Substitutions in a nanobody against a Treponema GyrI-like protein

The target was a GyrI-like small molecule binding domain-containing protein from Treponema, possibly a single domain of it: MAGYDCTDKQKAETFGLSVMHIPEAEYAVVQLKGPVPDCIHQGWKYVMDTFFPEQGYRHAGTPDFEVYKEGDMYDKNYNMELWVPIIKE

Starting nanobody (VHH): EVQLQASGGGLVQAGGSLRLSCAASGSFLGIIYMAWYRQSPGKERELVAKSDGGRITYADSVKGRFTISNDAAKNTVDLQMNSLKPEDTAVYYCNALGRIRLAGRDVRASVWGQGTQVTVSS

Predicted structure:
């Protein structure tokens, strides 16, 4: 019962007994180095101007997230993440 | 999974009122604060009102005219805007900071809603 391990979408399943999983959004996770908000703006610029065109992705239309860690977010060495949902063009 | 949906914008005469609503959905584990921001053409996005654990902050330009309120039963935060001025014309954005489950991790994250246009005619 609790031993269901077929949560990975890459695994093959049959139609008759398949567990249908809503695909998890695929995310580009961008490592940002402060300060806020400049690092977030620079992250978006990289995603929109470089990553998307070069790798053939677009924003998936679901929410993106600014993920904060502890520390002084105005420090130039502050670390955080930008999570952008992506889908192949 | 976690979303903020803003609504309630529109066109209104100067002196009129509008009520914006922001509904939080999905798997918030705990909300730290909710806020309304706005952005006028050619200007930077600015804080309008914030509700942080019951402590409420307003921009000076809206004090006495705007009221932020929460409805825990509906998971909404509303912005009642009275005595509207043409200067209040902007796209209004809802924002929440909270703990969420993201890709199997519990993280502290900021989430933005889509904007809703408010236009105040003179």
């Amino acid at each position: 019962m609790a031993g269901y391990d077929c949560t990975d979408k890459q695994k093959a399943e049959t139609f008759g007994l398949s567990v249908m999983h809503i695909p998890e959004a695929e995310y580009a996770v961008v490592q940002l180095k402060g300060p806020v908000p400049d690092c977030i703006h620079q992250g978006w610029k990289y995603v929109m101007d470089t990553f998307f065109p070069e790798q053939g992705y677009r924003h998936a239309g679901t929410p993106d997230f600014e993920v904060y860690k502890e520390g002084d977010m105005y420090d130039k060495n502050y670390n955080m993440e930008l999570w952008v949902p992506i889908i192949k063009e | 999974e976690v979303q903020l949906q803003a609504s309630g914008g529109g066109l209104v005469q100067a002196g009129g009122s509008l009520r914006l609503s922001c509904a939080a959905s999905g798997s918030f584990l705990g909300i730290i604060y909710m806020a309304w921001y706005r952005q006028s053409p050619g200007k930077e996005r600015e804080l309008v009102a914030k509700s942080d654990g019951g402590r409420i902050t307003y921009a000076d330009s809206v004090k006495g005219r705007f009221t932020i309120s929460n409805d825990a039963a509906k998971n909404t935060v509303d912005l009642q805007m009275n005595s509207l001025k043409p200067e209040d014309t902007a796209v209004y954005y809802c924002n929440a900071l909270g703990r969420i489950r993201l890709a199997g991790r519990d993280v502290r994250a900021s989430v933005w809603g889509q904007g809703t246009q408010v236009t105040v005619s003179s």

The site lay mainly on target strands bearing Phe65 through Tyr68, Glu81 and Trp83. The binder's CDR3 loop paired backbone to backbone with target Glu66 and Tyr68, and laid nonpolar side chains on target Phe65, Val67 and Trp83. Numbering is sequential along each chain, not by an antibody scheme, and residues not marked as the target's are the binder's. Nothing was assayed; all structures and effects on binding were predicted by a model. Each step modified the incumbent, the best design up to then.

1. Glutamate went in place of Val111, which had rested on target Phe65. Predicted engagement of the target waned sharply. The variant could not be placed reliably, probably because burying a carboxylate against an aromatic ring sheds water without supplying a polar partner.

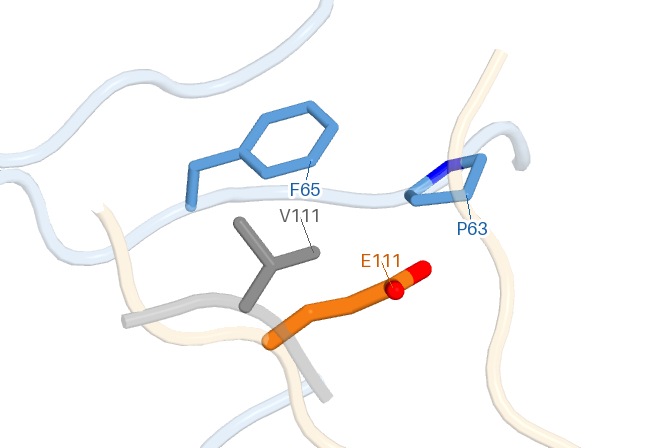
Glutamate (orange) in place of Val111 (gray), with target Pro63 and Phe65 (blue). Only one of the repeated predictions is pictured each time, with dashes for its possible hydrogen bonds; a bond that most other predictions lack is treated as absent in the text.

2. Isoleucine went in place of Leu102, which had touched target Phe65 and Trp83. With it in place, modelled binding fell. Isoleucine met the same rings, so the contacts did not explain the loss.

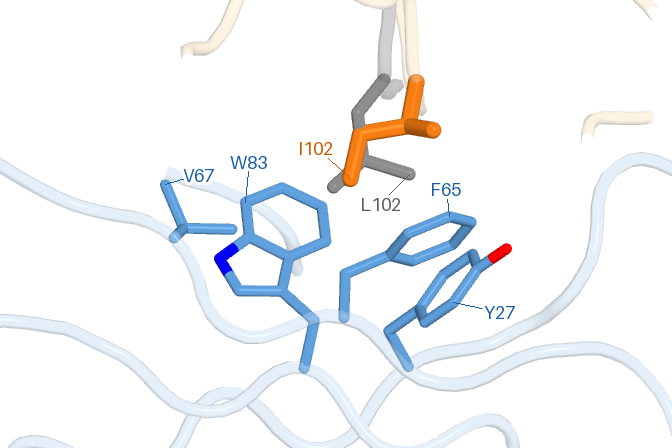
Isoleucine in place of Leu102, with target Phe65 and Trp83.

3. Aspartate went in place of Arg105, which had formed a salt bridge with target Glu81, and leucine in place of Ala109, which had touched target Phe65 and Val67. Per the model, binding moved far downward relative to the incumbent. No dependable pose emerged. Charge repulsion at 105, crowding at 109, or both could have been responsible.

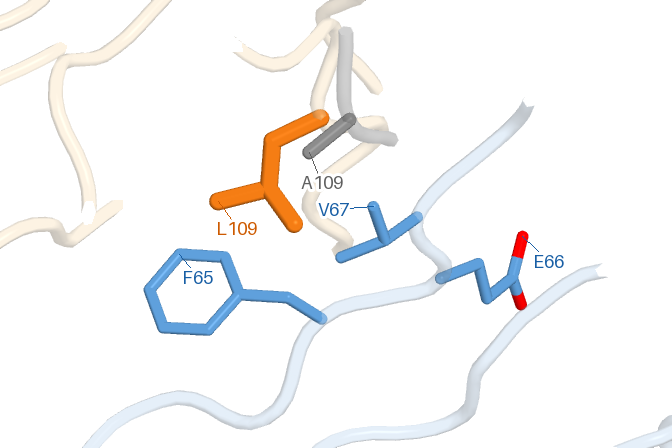
Leucine in place of Ala109, overlaid on the earlier pose, with target Phe65, Glu66 and Val67.

4. Arginine went in place of Gly30, a CDR1 residue without steady target contact, and isoleucine in place of Arg108, whose backbone had hydrogen-bonded to that of target Tyr68. Predicted affinity improved, and the variant became the incumbent. Neither position changed partners. In the framework, Trp112 gained a backbone bond with target Asp64, Glu1 met target Glu24 and Gln114 met target Gly61, while Gln3 left target Pro63. The benefit may have been indirect, and neither substitution could be credited alone.

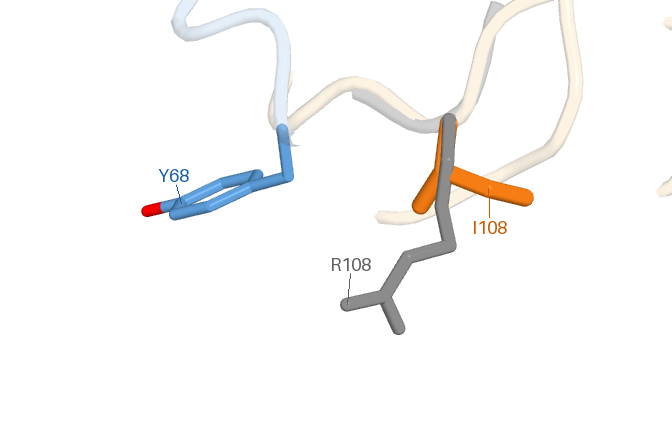
Isoleucine in place of Arg108, with target Tyr68.

5. Aspartate went in place of Ala103, which had touched target Trp83, and methionine in place of Val111, on target Phe65. Against the incumbent, the variant was predicted to bind much more weakly. Both residues kept their partners, but the binder shifted. A carboxylate beside the indole or a longer chain at 111 may have disturbed the fit.

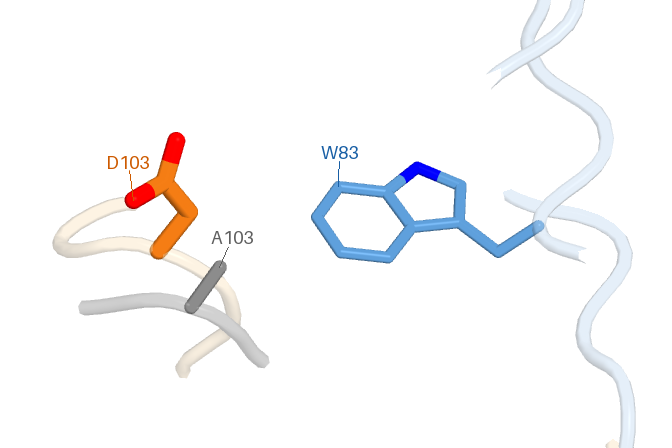
Aspartate in place of Ala103, with target Trp83 and the old binder overlaid on the new pose.

6. Serine went in place of Arg105, the partner of target Glu81, and proline in place of Ser110, which had lain against target Glu66 and bonded to its backbone. Computed engagement waned greatly, and no convincing complex formed. Serine cannot make a salt bridge and proline lacks a backbone amide hydrogen, so either could have removed an anchor.

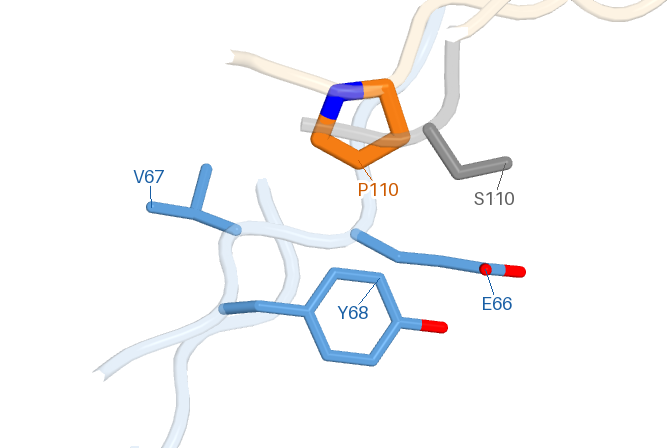
Proline in place of Ser110, overlaid on the earlier pose, with target Glu66, Val67 and Tyr68.

7. Tyrosine went in place of Ala109, which had sat against target Val67. With tyrosine there, predicted binding fell steeply. The binder took a different pose, with Tyr109 on target Val29. This lone substitution suggested that the original arrangement had room for a methyl group but not a ring.

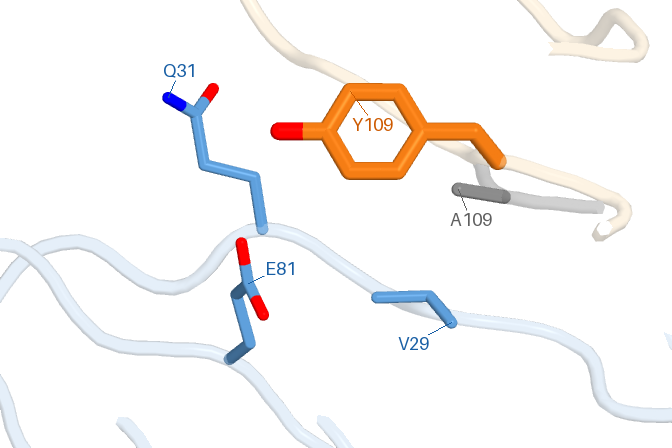
Tyrosine in place of Ala109, with target Val29, Gln31 and Glu81 and the old binder overlaid on the new pose.

8. Arginine went in place of Leu102, on target Phe65 and Trp83, and aspartate in place of Ser110, paired with target Glu66. Per the model, binding moved sharply downward. The binder's placement became uncertain. Plausible causes were a charge in the aromatic patch and an acid beside the target's glutamate.

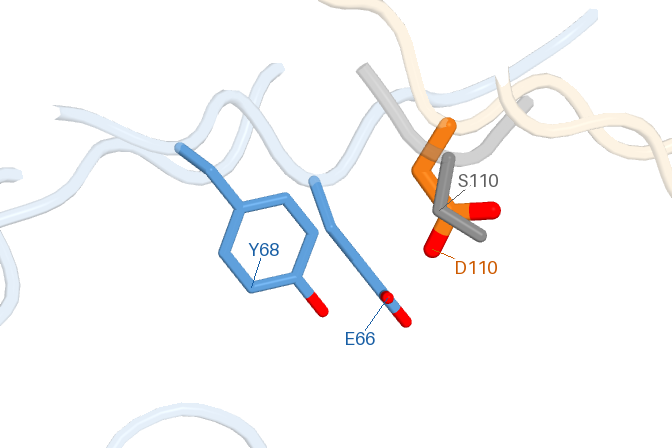
Aspartate in place of Ser110, overlaid on the earlier pose, with target Glu66 and Tyr68.

9. Leucine went in place of Ile108, which had shared a backbone hydrogen bond with target Tyr68. Computed affinity improved, and Leu108 was carried forward. The bond persisted and no new partner appeared, leaving the gain unexplained by contacts.

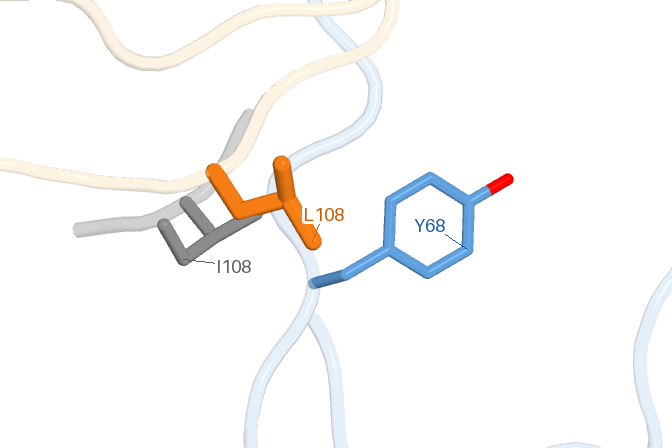
Leucine in place of Ile108, with target Tyr68.

10. Tyrosine went in place of Leu102, which had spanned target Phe65 and Trp83. The variant was expected to bind far more weakly than the incumbent. In a shifted pose, Tyr102 kept target Trp83 but traded target Phe65 for Ile22 and Tyr27, while the binder's Ala103 lost target Trp83. The larger, rigid ring apparently could not sit where leucine had.

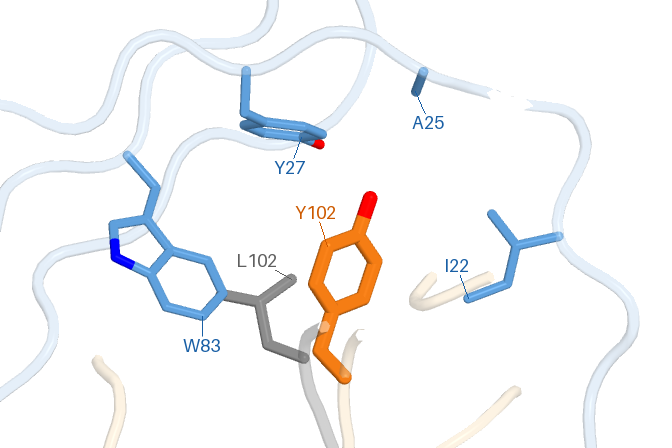
Tyrosine in place of Leu102, with target Ile22, Tyr27 and Trp83 and the old binder overlaid on the new pose.

11. Leucine went in place of Ile100, on target Phe65, and valine in place of Ala103, on target Trp83. Modelled engagement waned. Both contacts survived, and Val103 also reached target Met20 and Ile22. Added contact thus brought no net benefit; altered branching at either position may have fitted less well.

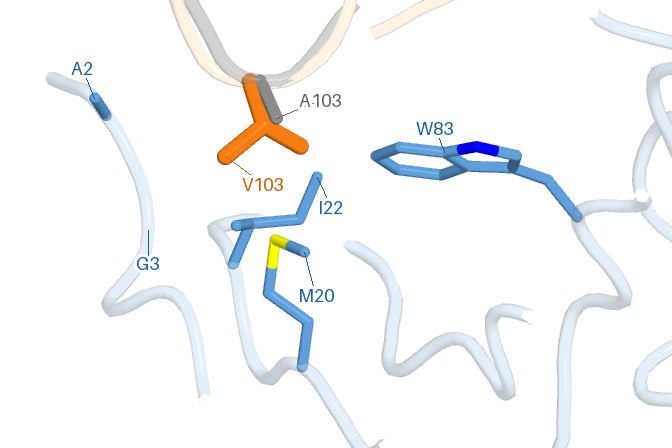
Valine in place of Ala103, with target Met20, Ile22 and Trp83.

12. Proline went in place of Leu108 and alanine in place of Ser110, the backbone partners of target Tyr68 and Glu66 respectively. With both in place, predicted binding fell a long way. No trustworthy pose was found. Proline may have broken the strand pairing, though this step alone could not separate the substitutions.

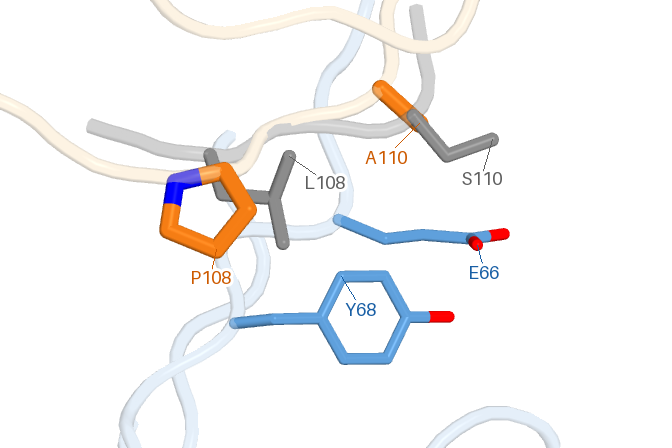
Proline in place of Leu108 and alanine in place of Ser110, overlaid on the earlier pose, with target Glu66 and Tyr68.

13. Tyrosine went in place of Ala103, beside target Trp83, and valine in place of Ala109, beside target Val67. Per the model, binding moved steeply downward, and the binder found no settled position. Bulk at either site could have interfered, although crowding at 109 would agree with steps 3 and 7.

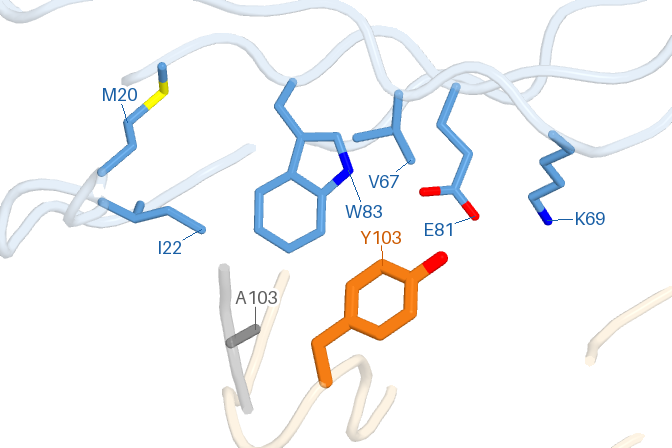
Tyrosine in place of Ala103, with target Met20, Ile22 and Trp83.

14. Isoleucine again went in place of Leu102, still on target Phe65 and Trp83. Predicted affinity held about steady, and the incumbent kept leucine. Ile102 retained both rings and added target Ile22 and Tyr27, while Ala103 lost target Trp83, perhaps an even trade. The contrast with step 2 suggested that the effect depended on the surrounding sequence.

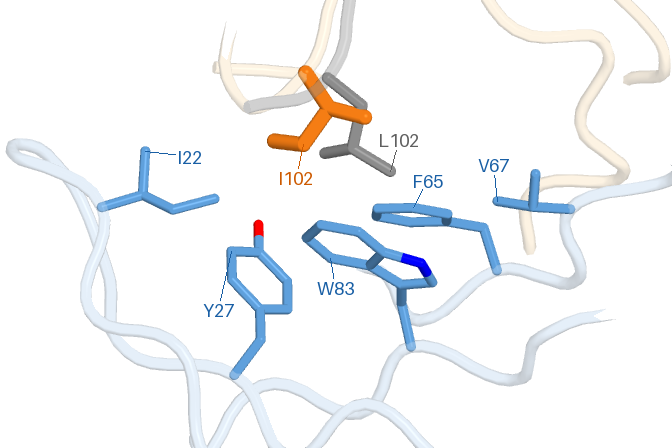
Isoleucine in place of Leu102, with target Ile22, Tyr27, Phe65 and Trp83.

15. Arginine went in place of Leu108, paired with target Tyr68, and alanine in place of Ser110, paired with target Glu66. The variant was computed to bind more weakly than the incumbent. Both backbone bonds held, but Trp112 lost its bond to target Asp64. This variant differed from that of step 12 only at 108, which implicated proline in the earlier loss of the pose.

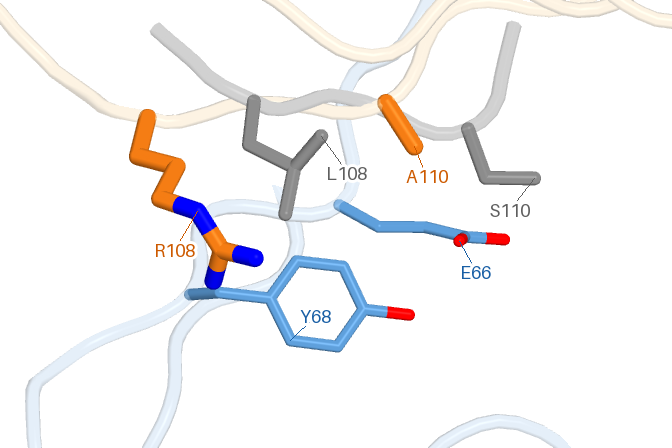
Arginine in place of Leu108 and alanine in place of Ser110, with target Glu66 and Tyr68.

16. Phenylalanine went in place of Val107, on target Val67, and aspartate in place of Leu108, paired with target Tyr68. Predicted engagement waned severely. Both contacts remained, Phe107 reached target Trp83, and Leu102 added target Ile22 and Tyr27. However, Val2 left target Phe65, Ala103 left target Trp83, and the salt bridge from Arg105 to target Glu81 broke. The ring may have displaced its neighbours, or the acid may have suited this already acidic site poorly.

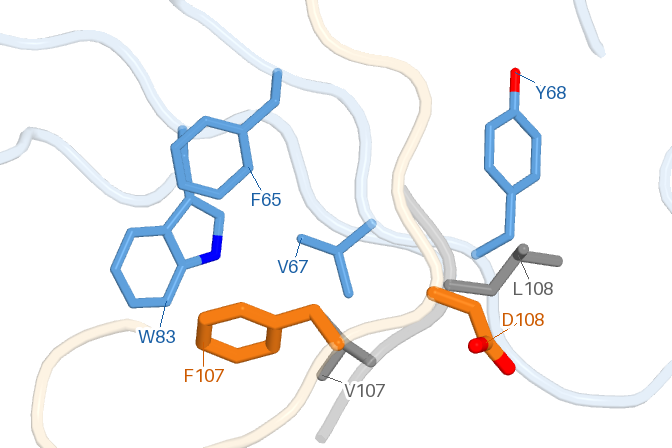
Phenylalanine in place of Val107 and aspartate in place of Leu108, with target Val67, Tyr68 and Trp83.

17. Phenylalanine went in place of Leu97, which had made no lasting target contact, and lysine in place of Ala103, on target Trp83. Modelled affinity improved, and both substitutions were kept. Phe97 settled against target Tyr68. Lys103 lay along target Glu24, Tyr27 and Trp83, forming a salt bridge with that glutamate and a hydrogen bond to the backbone of target Ala25. Gln114 also bonded to the backbone of target Thr62. Lysine's flexible hydrocarbon stem probably suited the rings while delivering its charge beyond them, but either substitution could have supplied the gain.

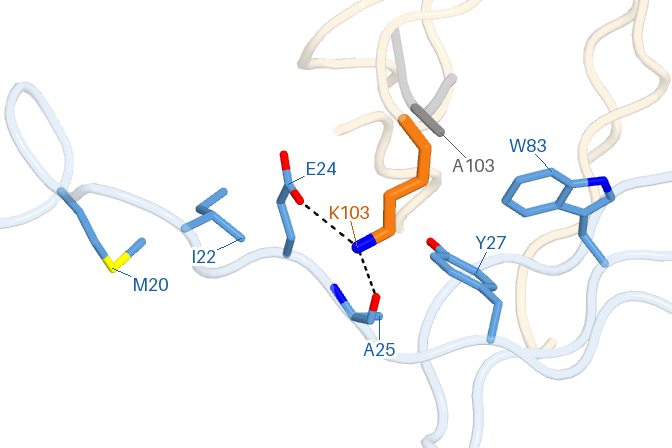
Lysine in place of Ala103, with target Glu24, Ala25, Tyr27 and Trp83.

The best design came from step 17 and carried Arg30, Phe97, Lys103 and Leu108. Its interface was modelled with confidence, and it was predicted to bind far better than the start.

Final nanobody: EVQLQASGGGLVQAGGSLRLSCAASGSFLRIIYMAWYRQSPGKERELVAKSDGGRITYADSVKGRFTISNDAAKNTVDLQMNSLKPEDTAVYYCNAFGRIRLKGRDVLASVWGQGTQVTVSS

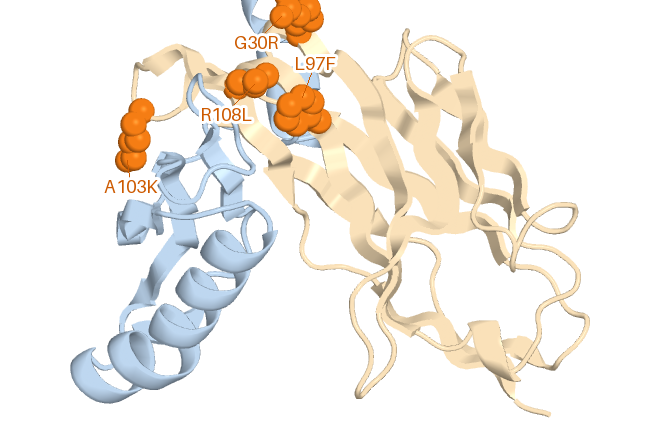
The final complex, with the target pale blue, the binder pale orange and side chains differing from the start as orange spheres.

Overall, the predictions favored a CDR3 whose backbone at 108 and 110 paired with target Tyr68 and Glu66, extended by framework Trp112 to target Asp64. Leucine did best at 108, and serine stayed at 110. Aliphatic side chains carried the nonpolar interface: Val2, Ile100, Leu102 and Val111 on target Phe65, and Val107 and a small Ala109 on target Val67. Around that core, the favored design set Lys103 and Arg105 against target Glu24 and Glu81, and aromatic Phe97 against target Tyr68, though none of these was tested alone. The predictions disfavored glutamate at 111 and tyrosine at 102 or 109. Paired substitutions, with less certainty, also argued against proline in the pairing strand, even modest bulk at 109, new acids in CDR3 and the loss of Arg105.